Fitting an antibody to enamine/imine deaminase

The surface this antibody covers on enamine/imine deaminase, an enzyme from Pseudomonadota, centres on the side of a helix, where acidic residues and a lysine lie beside small hydrophobic ones. A short loop rich in glycine and alanine leads into the helix, and a patch near the N-terminus lies alongside. All structures and outcomes here are computed predictions, and none has been measured.

The target sequence: MSDIERSHTGTRMSQIVKHGDTIYLAGQVGTAGASVAQQTQDCLDKIDALLAEAGSDNTRILQCVIWLADMADFEEMNGVWDAWVPEGHAPARACGEAKLARPDLLVELIVTAAAK

The starting antibody variable domains: VH: DVQLQESGPSLVKPSQTLSLTCSVTGDSKVLNRVSWIRKFPGNRLEYMGFVFSDGETSYNPSLKSRISITRDTSKNQYYLDLNSVTTEDTATYYCANVDIDYWGQGTLVTVSA VL: DIVLTQSPATLSVTPGNSVSLSCRASQSIMLFLHWYQQKSHESPRLLIKYALLLESGIPSRFSGSGSGTDFTLSINSVETEDFGMYFCQQSYDDHATFGGGTKLEIK

Computed backbone of the complex, before any changes:
């Protein structure tokens, strides 16, 4: 029987899933209709809070996938990301364009992290 | 940076409509919505409602029959109308964007005969 | 609708002592709980966002804990500038509900 822990579990998803030494976060979105910079900061704040609840932090992120509604926003998102990422601990990052669940959602971040 | 400022009458008679204006200066495009919140004399805060930048509104159900929140994008102004006021509507009224912690300074409105 | 219940309504403390303020939600709001301070004649000021994260510029004697329905704001070694009202606020839905507040006053 695998040791899987789930937190904030709804009908369709859990916000945190831990299996062994690995933490998977549900995709995080920002405040709908806000600027790309604000939505990115919202995502990063939620990730920080969810990792802290799971006993981890942003120095232990393994992979981050970033979806942008429009790749024209790449540099604005990076401005926020670069200020947040801890020196020497950048995750394996991928960034691409995707139509998000609603048109006023501009950024989504998907994080996998190591437990402490 | 963005700044919000409430303005309007400080005294309103019972049964009248309370009308307030929120003027937004600075980088107004960072605000996806403007909310109205009020603080009663007992220090209780009540969320009243908001209007999105596209004009859609959401209201506290307890106020829904009496409240209207509107905007004029050409003036960067947002308006609160609260109909049929009573002395229980005496409060300090704030316009704000709570999501990013921008608040006006508040304006005290007294409802009295 | 979501109801936030804060307790106690008033908390008297001697400066230098530590306190904890409680906020309980009527249903799970995950980590979507924020703490504000409001002093007399001032607008509310954000202290803690998403239950756990200290806002930039807020002293480290403030901290938040909890998730789901039970949340706590802790102030370690209260200072005289800390007296005033404290509110929790939820962002789980669009209605931005506030708790009834806790008044922190000098003992």
């Amino acid at each position: 029987m695998s040791d899987i822990e789930r937190s904030h579990t709804g009908t369709r998803m859990s916000q945190i899933v831990k299996h062994g030494d690995t933490i998977y976060l549900a995709g995080q979105v920002g405040t709908a209709g806000a600027s790309v910079a604000q939505q990115t900061q919202d995502c990063l704040d939620k990730i920080d809070a969810l990792l802290a609840e799971a006993g981890s932090d942003n120095t232990r992120i393994l992979q981050c996938v970033i979806w942008l509604a429009d790749m024209a926003d790449f540099e604005e998102m990076n401005g926020v990301w670069d200020a947040w990422v801890p020196e020497g601990h950048a995750p394996a990052r991928a960034c691409g364009e995707a139509k998000l669940a609603r048109p006023d959602l501009l950024v989504e971040l998907i994080v996998t992290a190591a437990a402490k | 940076d963005v700044q919000l400022q409430e303005s309007g009458p400080s005294l309103v008679k019972p049964s009248q409509t309370l009308s307030l204006t929120c003027s937004v200066t600075g980088d107004s495009k960072v605000l996806n919505r403007v909310s109205w919140i009020r603080k009663f004399p007992g220090n209780r805060l009540e969320y009243m409602g908001f209007v999105f930048s596209d004009g859609e509104t959401s209201y506290n159900p307890s106020l829904k029959s009496r409240i209207s929140i509107t905007r004029d994008t050409s003036k960067n102004q947002y308006y609160l109308d609260l109909n049929s006021v009573t002395t229980e509507d005496t409060a300090t009224y704030y316009c704000a964007n709570v999501d990013i912690d921008y608040w006006g300074q508040g304006t005290l409105v007294t409802v009295s005969a | 609708d979501i109801v936030l219940t804060q307790s106690p309504a008033t908390l008297s403390v001697t400066p230098g002592n530590s306190v904890s303020l409680s906020c309980r939600a009527s249903q799970s709001i995950m980590l979507f709980l924020h703490w504000y301070q409001q002093k007399s004649h001032e607008s509310p000021r954000l202290l803690i966002k998403y239950a756990l994260l200290l806002e930039s510029g807020i002293p480290s004697r403030f901290s938040g804990s909890g998730s789901g329905t039970d949340f706590t704001l802790s102030i370690n070694s209260v200072e005289t500038e800390d007296f005033g009202m404290y509110f929790c606020q939820q962002s789980y839905d669009d209605h931005a509900t506030f708790g009834g507040g806790t008044k922190l006053e000098i003992k």

Numbering is sequential along each chain. Antibody residues are labelled heavy-chain or light-chain, and unlabelled residues belong to the target. At the start, the light chain lies along the helix from Asp45 to Glu53 and reaches His8 and Gln15, while the heavy chain meets Gly33, Ala34 and Gln38. Each step alters the running best and is compared with it.

1. Heavy-chain Ser53Val + light-chain Met30Ile + light-chain Leu31Val is predicted to bind more tightly and becomes the running best. In CDR-L1, the isoleucine rests on His8 and Gln15 as methionine did, and the shorter valine keeps Ala49 and Leu50 but lets go of Glu53, as does light-chain Leu52. The CDR-H2 position has no lasting contact before or after. Compact, branched side chains may suit this surface, though the three changes cannot be separated.

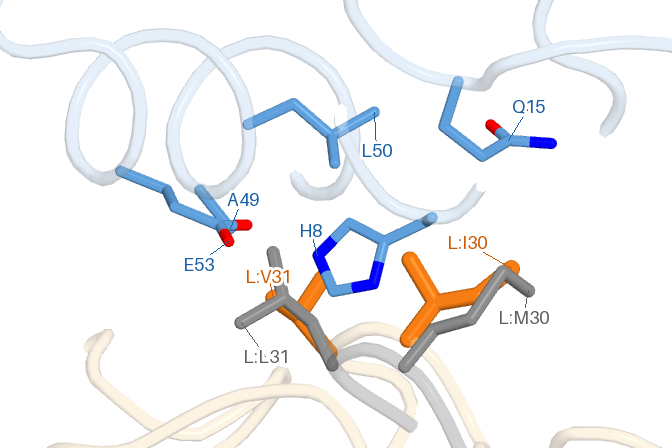
Light-chain Leu31Val and Met30Ile beside His8, Gln15, Ala49, Leu50 and Glu53, with old side chains in gray, new ones in orange and target residues in blue. These views use one predicted model apiece and draw its polar contacts as dashes; the discussion ignores those that don't recur across predictions.

2. Light-chain Phe32Asn, in CDR-L1, is favored by the calculation and is carried forward. Phenylalanine lay against Lys46, which asparagine only grazes. Two hydrogen bonds appear elsewhere, from light-chain Tyr50 to Asp42 and from light-chain Ser67 to His8. Removing the ring plausibly lets these neighbours settle into better positions.

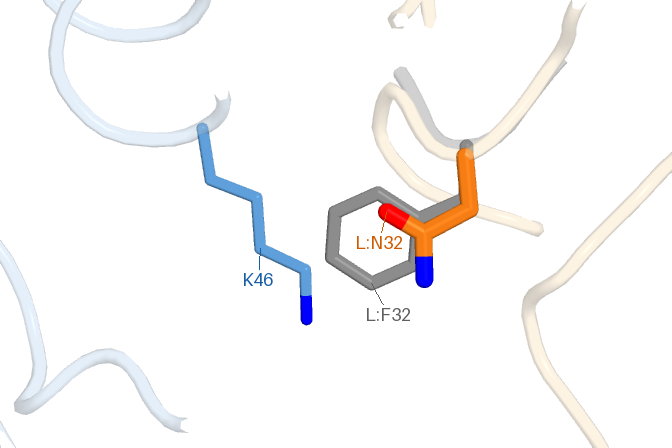
Light-chain Phe32Asn next to Lys46.

3. Heavy-chain Asn32Asp + light-chain Leu52His + light-chain Leu53Phe ranks far lower and is dropped. In CDR-H1, firm contact with Ala34 becomes a faint touch along Gly33 to Ser35. In CDR-L2, histidine hardly reaches Ala49, where leucine covered both Ala49 and Ala52, and phenylalanine keeps Asp48 but trades Asp45 for Ala49. Looser packing on the alanines may contribute.

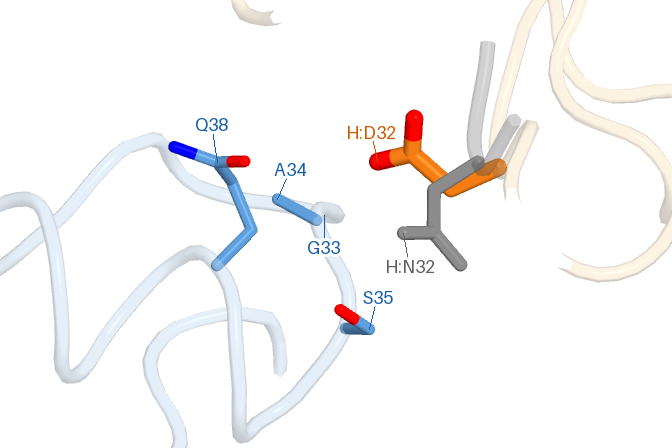
Heavy-chain Asn32Asp near Gly33, Ala34, Ser35 and Gln38.

4. Heavy-chain Phe52Tyr + light-chain Ile30His is predicted to bind much more weakly, so the running best stands. The CDR-H2 phenylalanine sat against Ala32 and Gly33, whereas tyrosine just brushes Ala32. Histidine retains the isoleucine's contacts with His8 and Gln15. Both changes add polarity at packing sites, a possible cost that cannot be assigned to either alone.

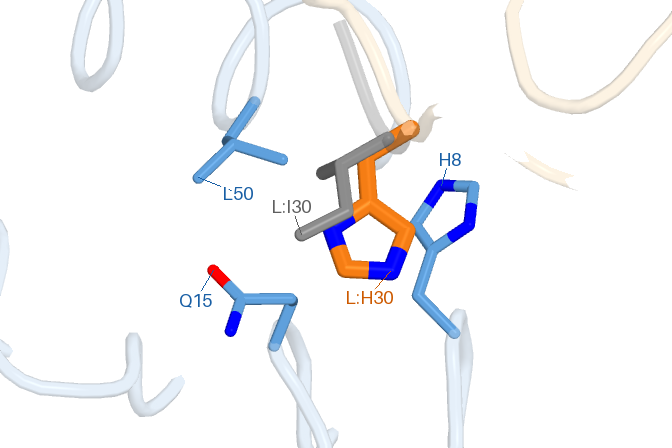
Light-chain Ile30His with His8, Gln15 and Leu50.

5. Heavy-chain Asp99Asn + light-chain Ile30Gln + light-chain Tyr50Thr is strongly disfavored and is discarded. No reliable binding pose emerges, so the new contacts are unknown. The CDR-H3 aspartate only skimmed Thr31 and Gln38, but the isoleucine covered His8 and Gln15, and the CDR-L2 tyrosine bonded to Asp42 while lying across Asp45 and Lys46. Threonine is probably too short to span that stretch.

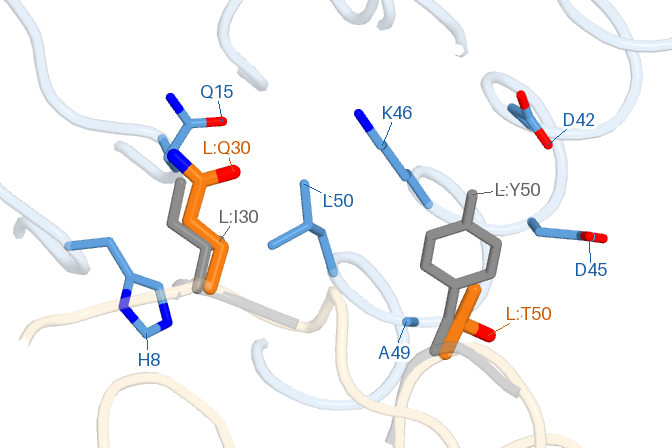
Light-chain Tyr50Thr and Ile30Gln, laid onto the earlier pose, with His8, Gln15, Asp42, Asp45, Lys46, Ala49 and Leu50.

6. Heavy-chain Phe52Met + light-chain Tyr50Phe + light-chain Leu52Gly ranks lower and is not kept. Methionine meets Asp104 in place of Ala32 and Gly33. The new phenylalanine touches Asp42 and Lys46, but loses Asp45 and has no hydroxyl for the hydrogen bond. Glycine gives up the leucine's hold on Ala49 and Ala52. Any of these losses could matter.

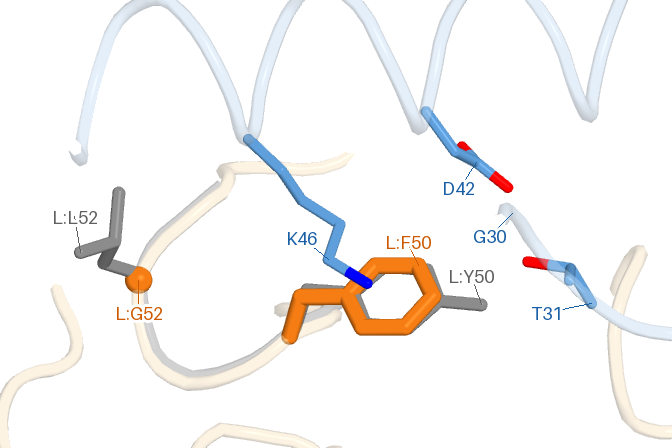
Light-chain Tyr50Phe and Leu52Gly, with the old binder laid onto the new pose, near Gly30, Thr31, Asp42 and Lys46.

7. Light-chain Asn32Tyr + light-chain Lys49Tyr is predicted to be highly deleterious and is set aside. The first tyrosine puts a ring back against Lys46. The second replaces a framework lysine that formed a salt bridge with Asp45, and it scarcely reaches that residue. Light-chain Leu52 also loses Ala49. Both the missing charge pair and the restored bulk, whose removal helped in step 2, are plausible causes.

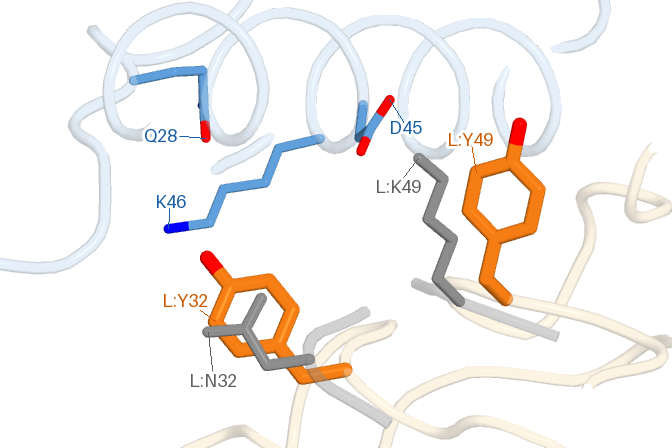
Light-chain Lys49Tyr and Asn32Tyr with Gln28, Asp45 and Lys46.

8. Heavy-chain Asp99Asn + light-chain Ile30Lys + light-chain Tyr50Lys ranks much lower, leaving the running best in place. As in step 5, the antibody cannot be placed with confidence. Lysine might seem a good partner for Asp42 and Asp45, but it would also lie near Lys46 and lacks the tyrosine's flat face. The other lysine puts a charge where isoleucine packed on His8 and Gln15.

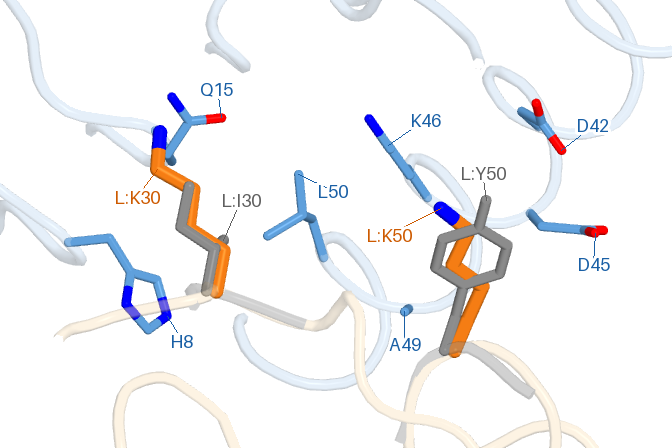
Light-chain Tyr50Lys and Ile30Lys, laid onto the earlier pose, with His8, Gln15, Asp42, Asp45, Lys46, Ala49 and Leu50.

9. The calculation heavily disfavors heavy-chain Arg33Phe + heavy-chain Phe52Ser + light-chain Lys49Phe, and the variant is dropped. Its pose is too uncertain to read. Previously, the CDR-H1 arginine brushed Thr31, the phenylalanine covered Ala32 and Gly33, and the lysine paired with Asp45. As in step 7, that salt bridge is no longer possible, which makes it a suspect.

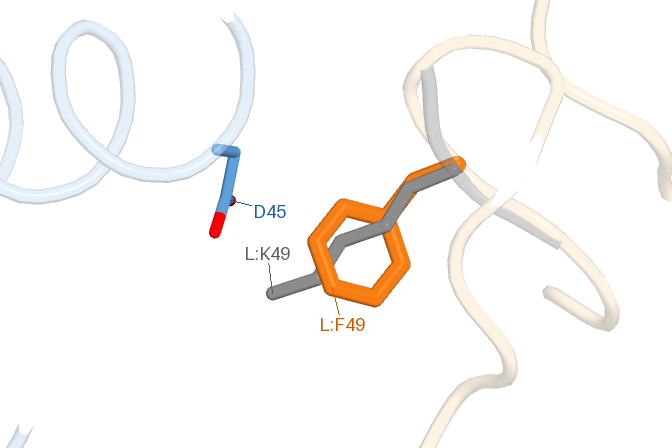
Light-chain Lys49Phe, laid onto the earlier pose, beside Asp45.

10. Light-chain Asn32Ser + light-chain Tyr50Met + light-chain Leu53Phe is predicted to bind far more weakly and goes no further. Serine, like asparagine, only grazes Lys46. Methionine keeps Asp45 and Lys46 without the bond to Asp42, and phenylalanine again trades Asp45 for Ala49. Light-chain Val31 loses Leu50 and light-chain Ser67 loses its bond to His8, suggesting that the disturbance spreads across the light chain.

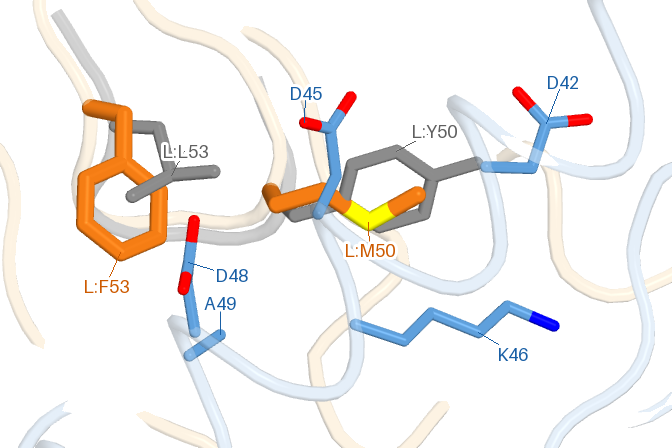
Light-chain Tyr50Met and Leu53Phe along Asp42, Asp45, Lys46, Asp48 and Ala49.

11. Heavy-chain Arg33Ala + heavy-chain Phe52Ala is predicted to be beneficial and becomes the running best. The first alanine brushes Gly33 where arginine brushed Thr31, and the second keeps Gly33 but gives up Ala32. The pose shifts: heavy-chain Val53 now forms a backbone-to-backbone hydrogen bond with Gly33, and both it and heavy-chain Val98 press on Ala34, which heavy-chain Asn32 releases. Trimming two large side chains apparently lets the target loop come close enough for backbone pairing.

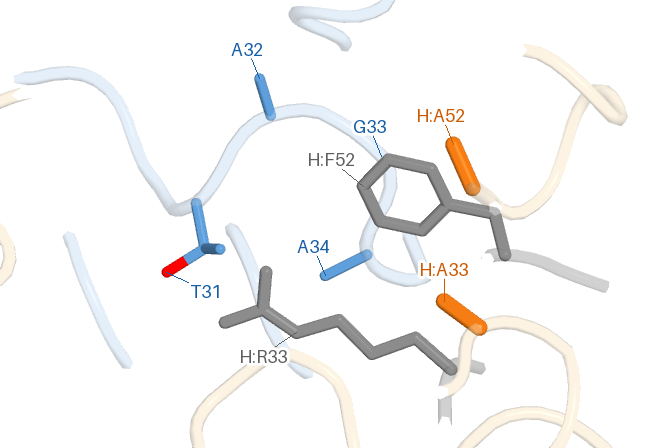
Heavy-chain Phe52Ala and Arg33Ala against Thr31, Ala32, Gly33 and Ala34.

12. Heavy-chain Asp99Asn + light-chain Leu52Val + light-chain His95Leu ranks higher and is adopted. In the shifted pose, the aspartate bonded to Thr31 and Gln38 but sat close to the like charge of Asp42. Asparagine bonds to Thr31 and Asp42 and packs on Thr31 and Gln38. Valine keeps Ala49 without Ala52, and the CDR-L3 position makes no steady contact either way. Turning a repulsion into a hydrogen bond is the likeliest explanation, although it is not isolated. The same substitution did not rescue steps 5 and 8, which had different companions and preceded the shift.

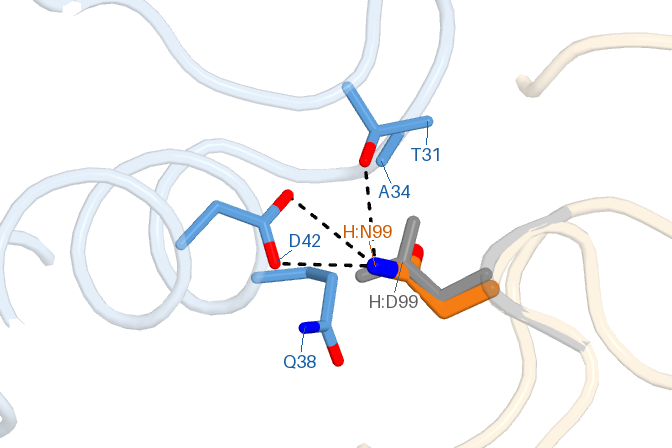
Heavy-chain Asp99Asn among Thr31, Ala34, Gln38 and Asp42.

13. Heavy-chain Asn32Asp + light-chain Tyr50Phe is predicted to be roughly neutral, and the running best is retained. Asparagine packed on and bonded to Ser35, while aspartate bonds to its backbone. Phenylalanine loses Asp42 but stays on Asp45 and Lys46. Heavy-chain Val53 gains Ser35, and heavy-chain Asn99 loses its packing on Thr31. The tyrosine's ring may matter more than its hydroxyl here, unless the two substitutions offset each other.

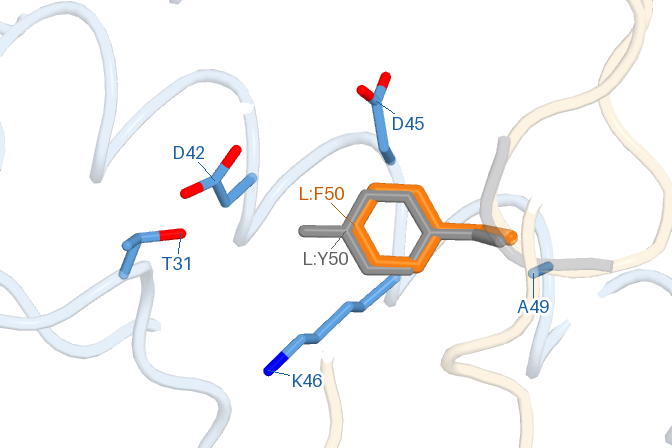
Light-chain Tyr50Phe with Thr31, Asp42, Asp45, Lys46 and Ala49.

14. Light-chain Asp94Glu, in CDR-L3, ranks about the same and is not adopted. Aspartate formed a salt bridge with Arg102, which the longer glutamate hardly reaches. That this costs so little suggests the pair contributes only modestly.

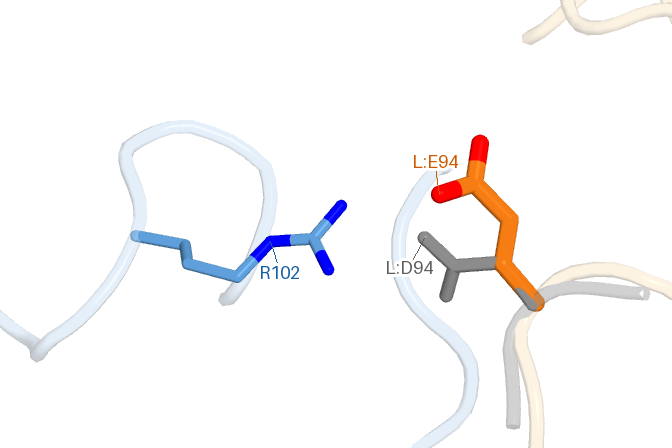
Light-chain Asp94Glu beside Arg102.

15. Light-chain Asn32Tyr + light-chain Leu53Tyr is predicted to bind much more weakly and is discarded. A ring again presses on Lys46, and the CDR-L2 tyrosine keeps Asp45 but loses Asp48. The bond from light-chain Ser67 to His8 disappears, and heavy-chain Glu56 comes near the like charge of Asp104. The extra bulk may unseat the antibody from the helix.

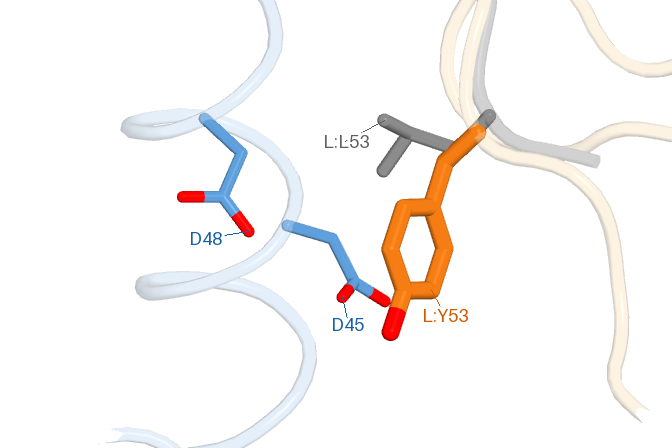
Light-chain Leu53Tyr with Asp45 and Asp48.

16. Heavy-chain Ala52Lys + light-chain Ser28Met + light-chain Tyr50Leu is strongly disfavored and is not kept. Lysine holds Gly33 and adds a salt bridge to Asp104, and the CDR-L1 methionine packs on His8, which serine only skimmed. Leucine keeps Asp45 and Lys46 but loses Asp42, and light-chain Ser67 loses its bond to His8. The added contacts evidently fail to make up for the lost ring, the renewed bulk by the target loop, or both.

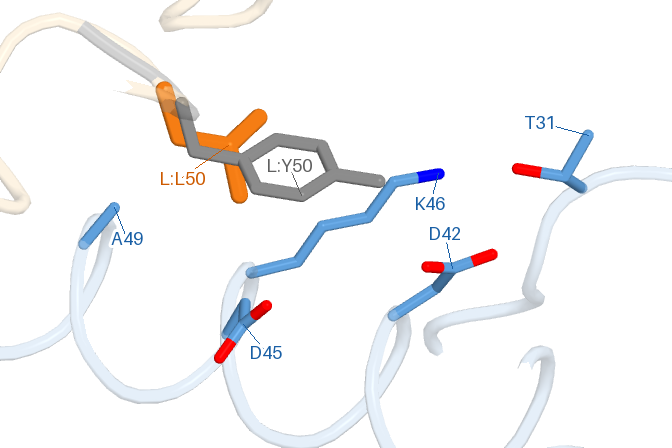
Light-chain Tyr50Leu with Thr31, Asp42, Asp45, Lys46 and Ala49.

The overall best is the design from step 12, which has a confidently modelled interface and is predicted to bind far more tightly than the start. It carries heavy-chain Arg33Ala + Phe52Ala + Ser53Val + Asp99Asn and light-chain Met30Ile + Leu31Val + Phe32Asn + Leu52Val + His95Leu.

Its sequence: VH: DVQLQESGPSLVKPSQTLSLTCSVTGDSKVLNAVSWIRKFPGNRLEYMGFVAVDGETSYNPSLKSRISITRDTSKNQYYLDLNSVTTEDTATYYCANVNIDYWGQGTLVTVSA VL: DIVLTQSPATLSVTPGNSVSLSCRASQSIIVNLHWYQQKSHESPRLLIKYAVLLESGIPSRFSGSGSGTDFTLSINSVETEDFGMYFCQQSYDDLATFGGGTKLEIK

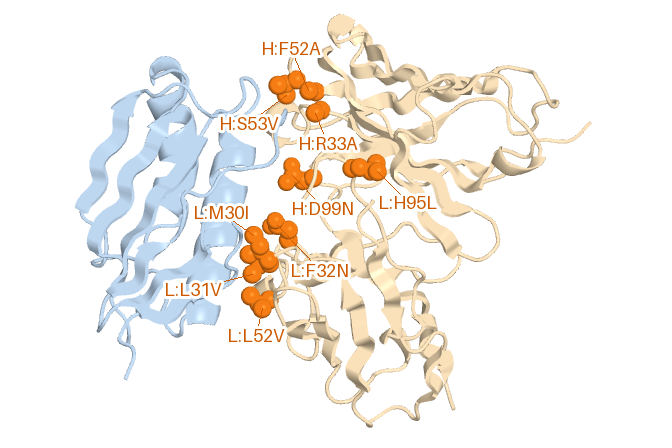
The whole final complex, with the target in pale blue, the antibody in pale orange and side chains that differ from the start as orange spheres.

Along the helix, the predictions favor a positive partner for Asp45 at light-chain Lys49 and an aromatic ring across Asp45 and Lys46 at light-chain Tyr50, with a small neighbour at light-chain Asn32. Aliphatic side chains fill out the face: light-chain Ile30 on His8 and Gln15, light-chain Val31 and Val52 around Ala49, and light-chain Leu53 on Asp45 and Asp48. Light-chain Ser67 adds hydrogen bonds to His8 and Glu53.

At the target loop, they favor alanines at heavy-chain positions 33 and 52, leaving room for heavy-chain Val53 to pair with the Gly33 backbone and heavy-chain Val98 to meet Thr31 and Ala34. Neutral heavy-chain Asn99 suits Thr31 and Asp42, while the contacts with Ser35 and Arg102 appear more forgiving.

The calculation disfavors designs with rings at light-chain positions 32, 49 or 53, polar or charged residues at light-chain 30, or no ring at light-chain 50. Most of that evidence comes from combined substitutions, and only the gain from light-chain Phe32Asn is isolated.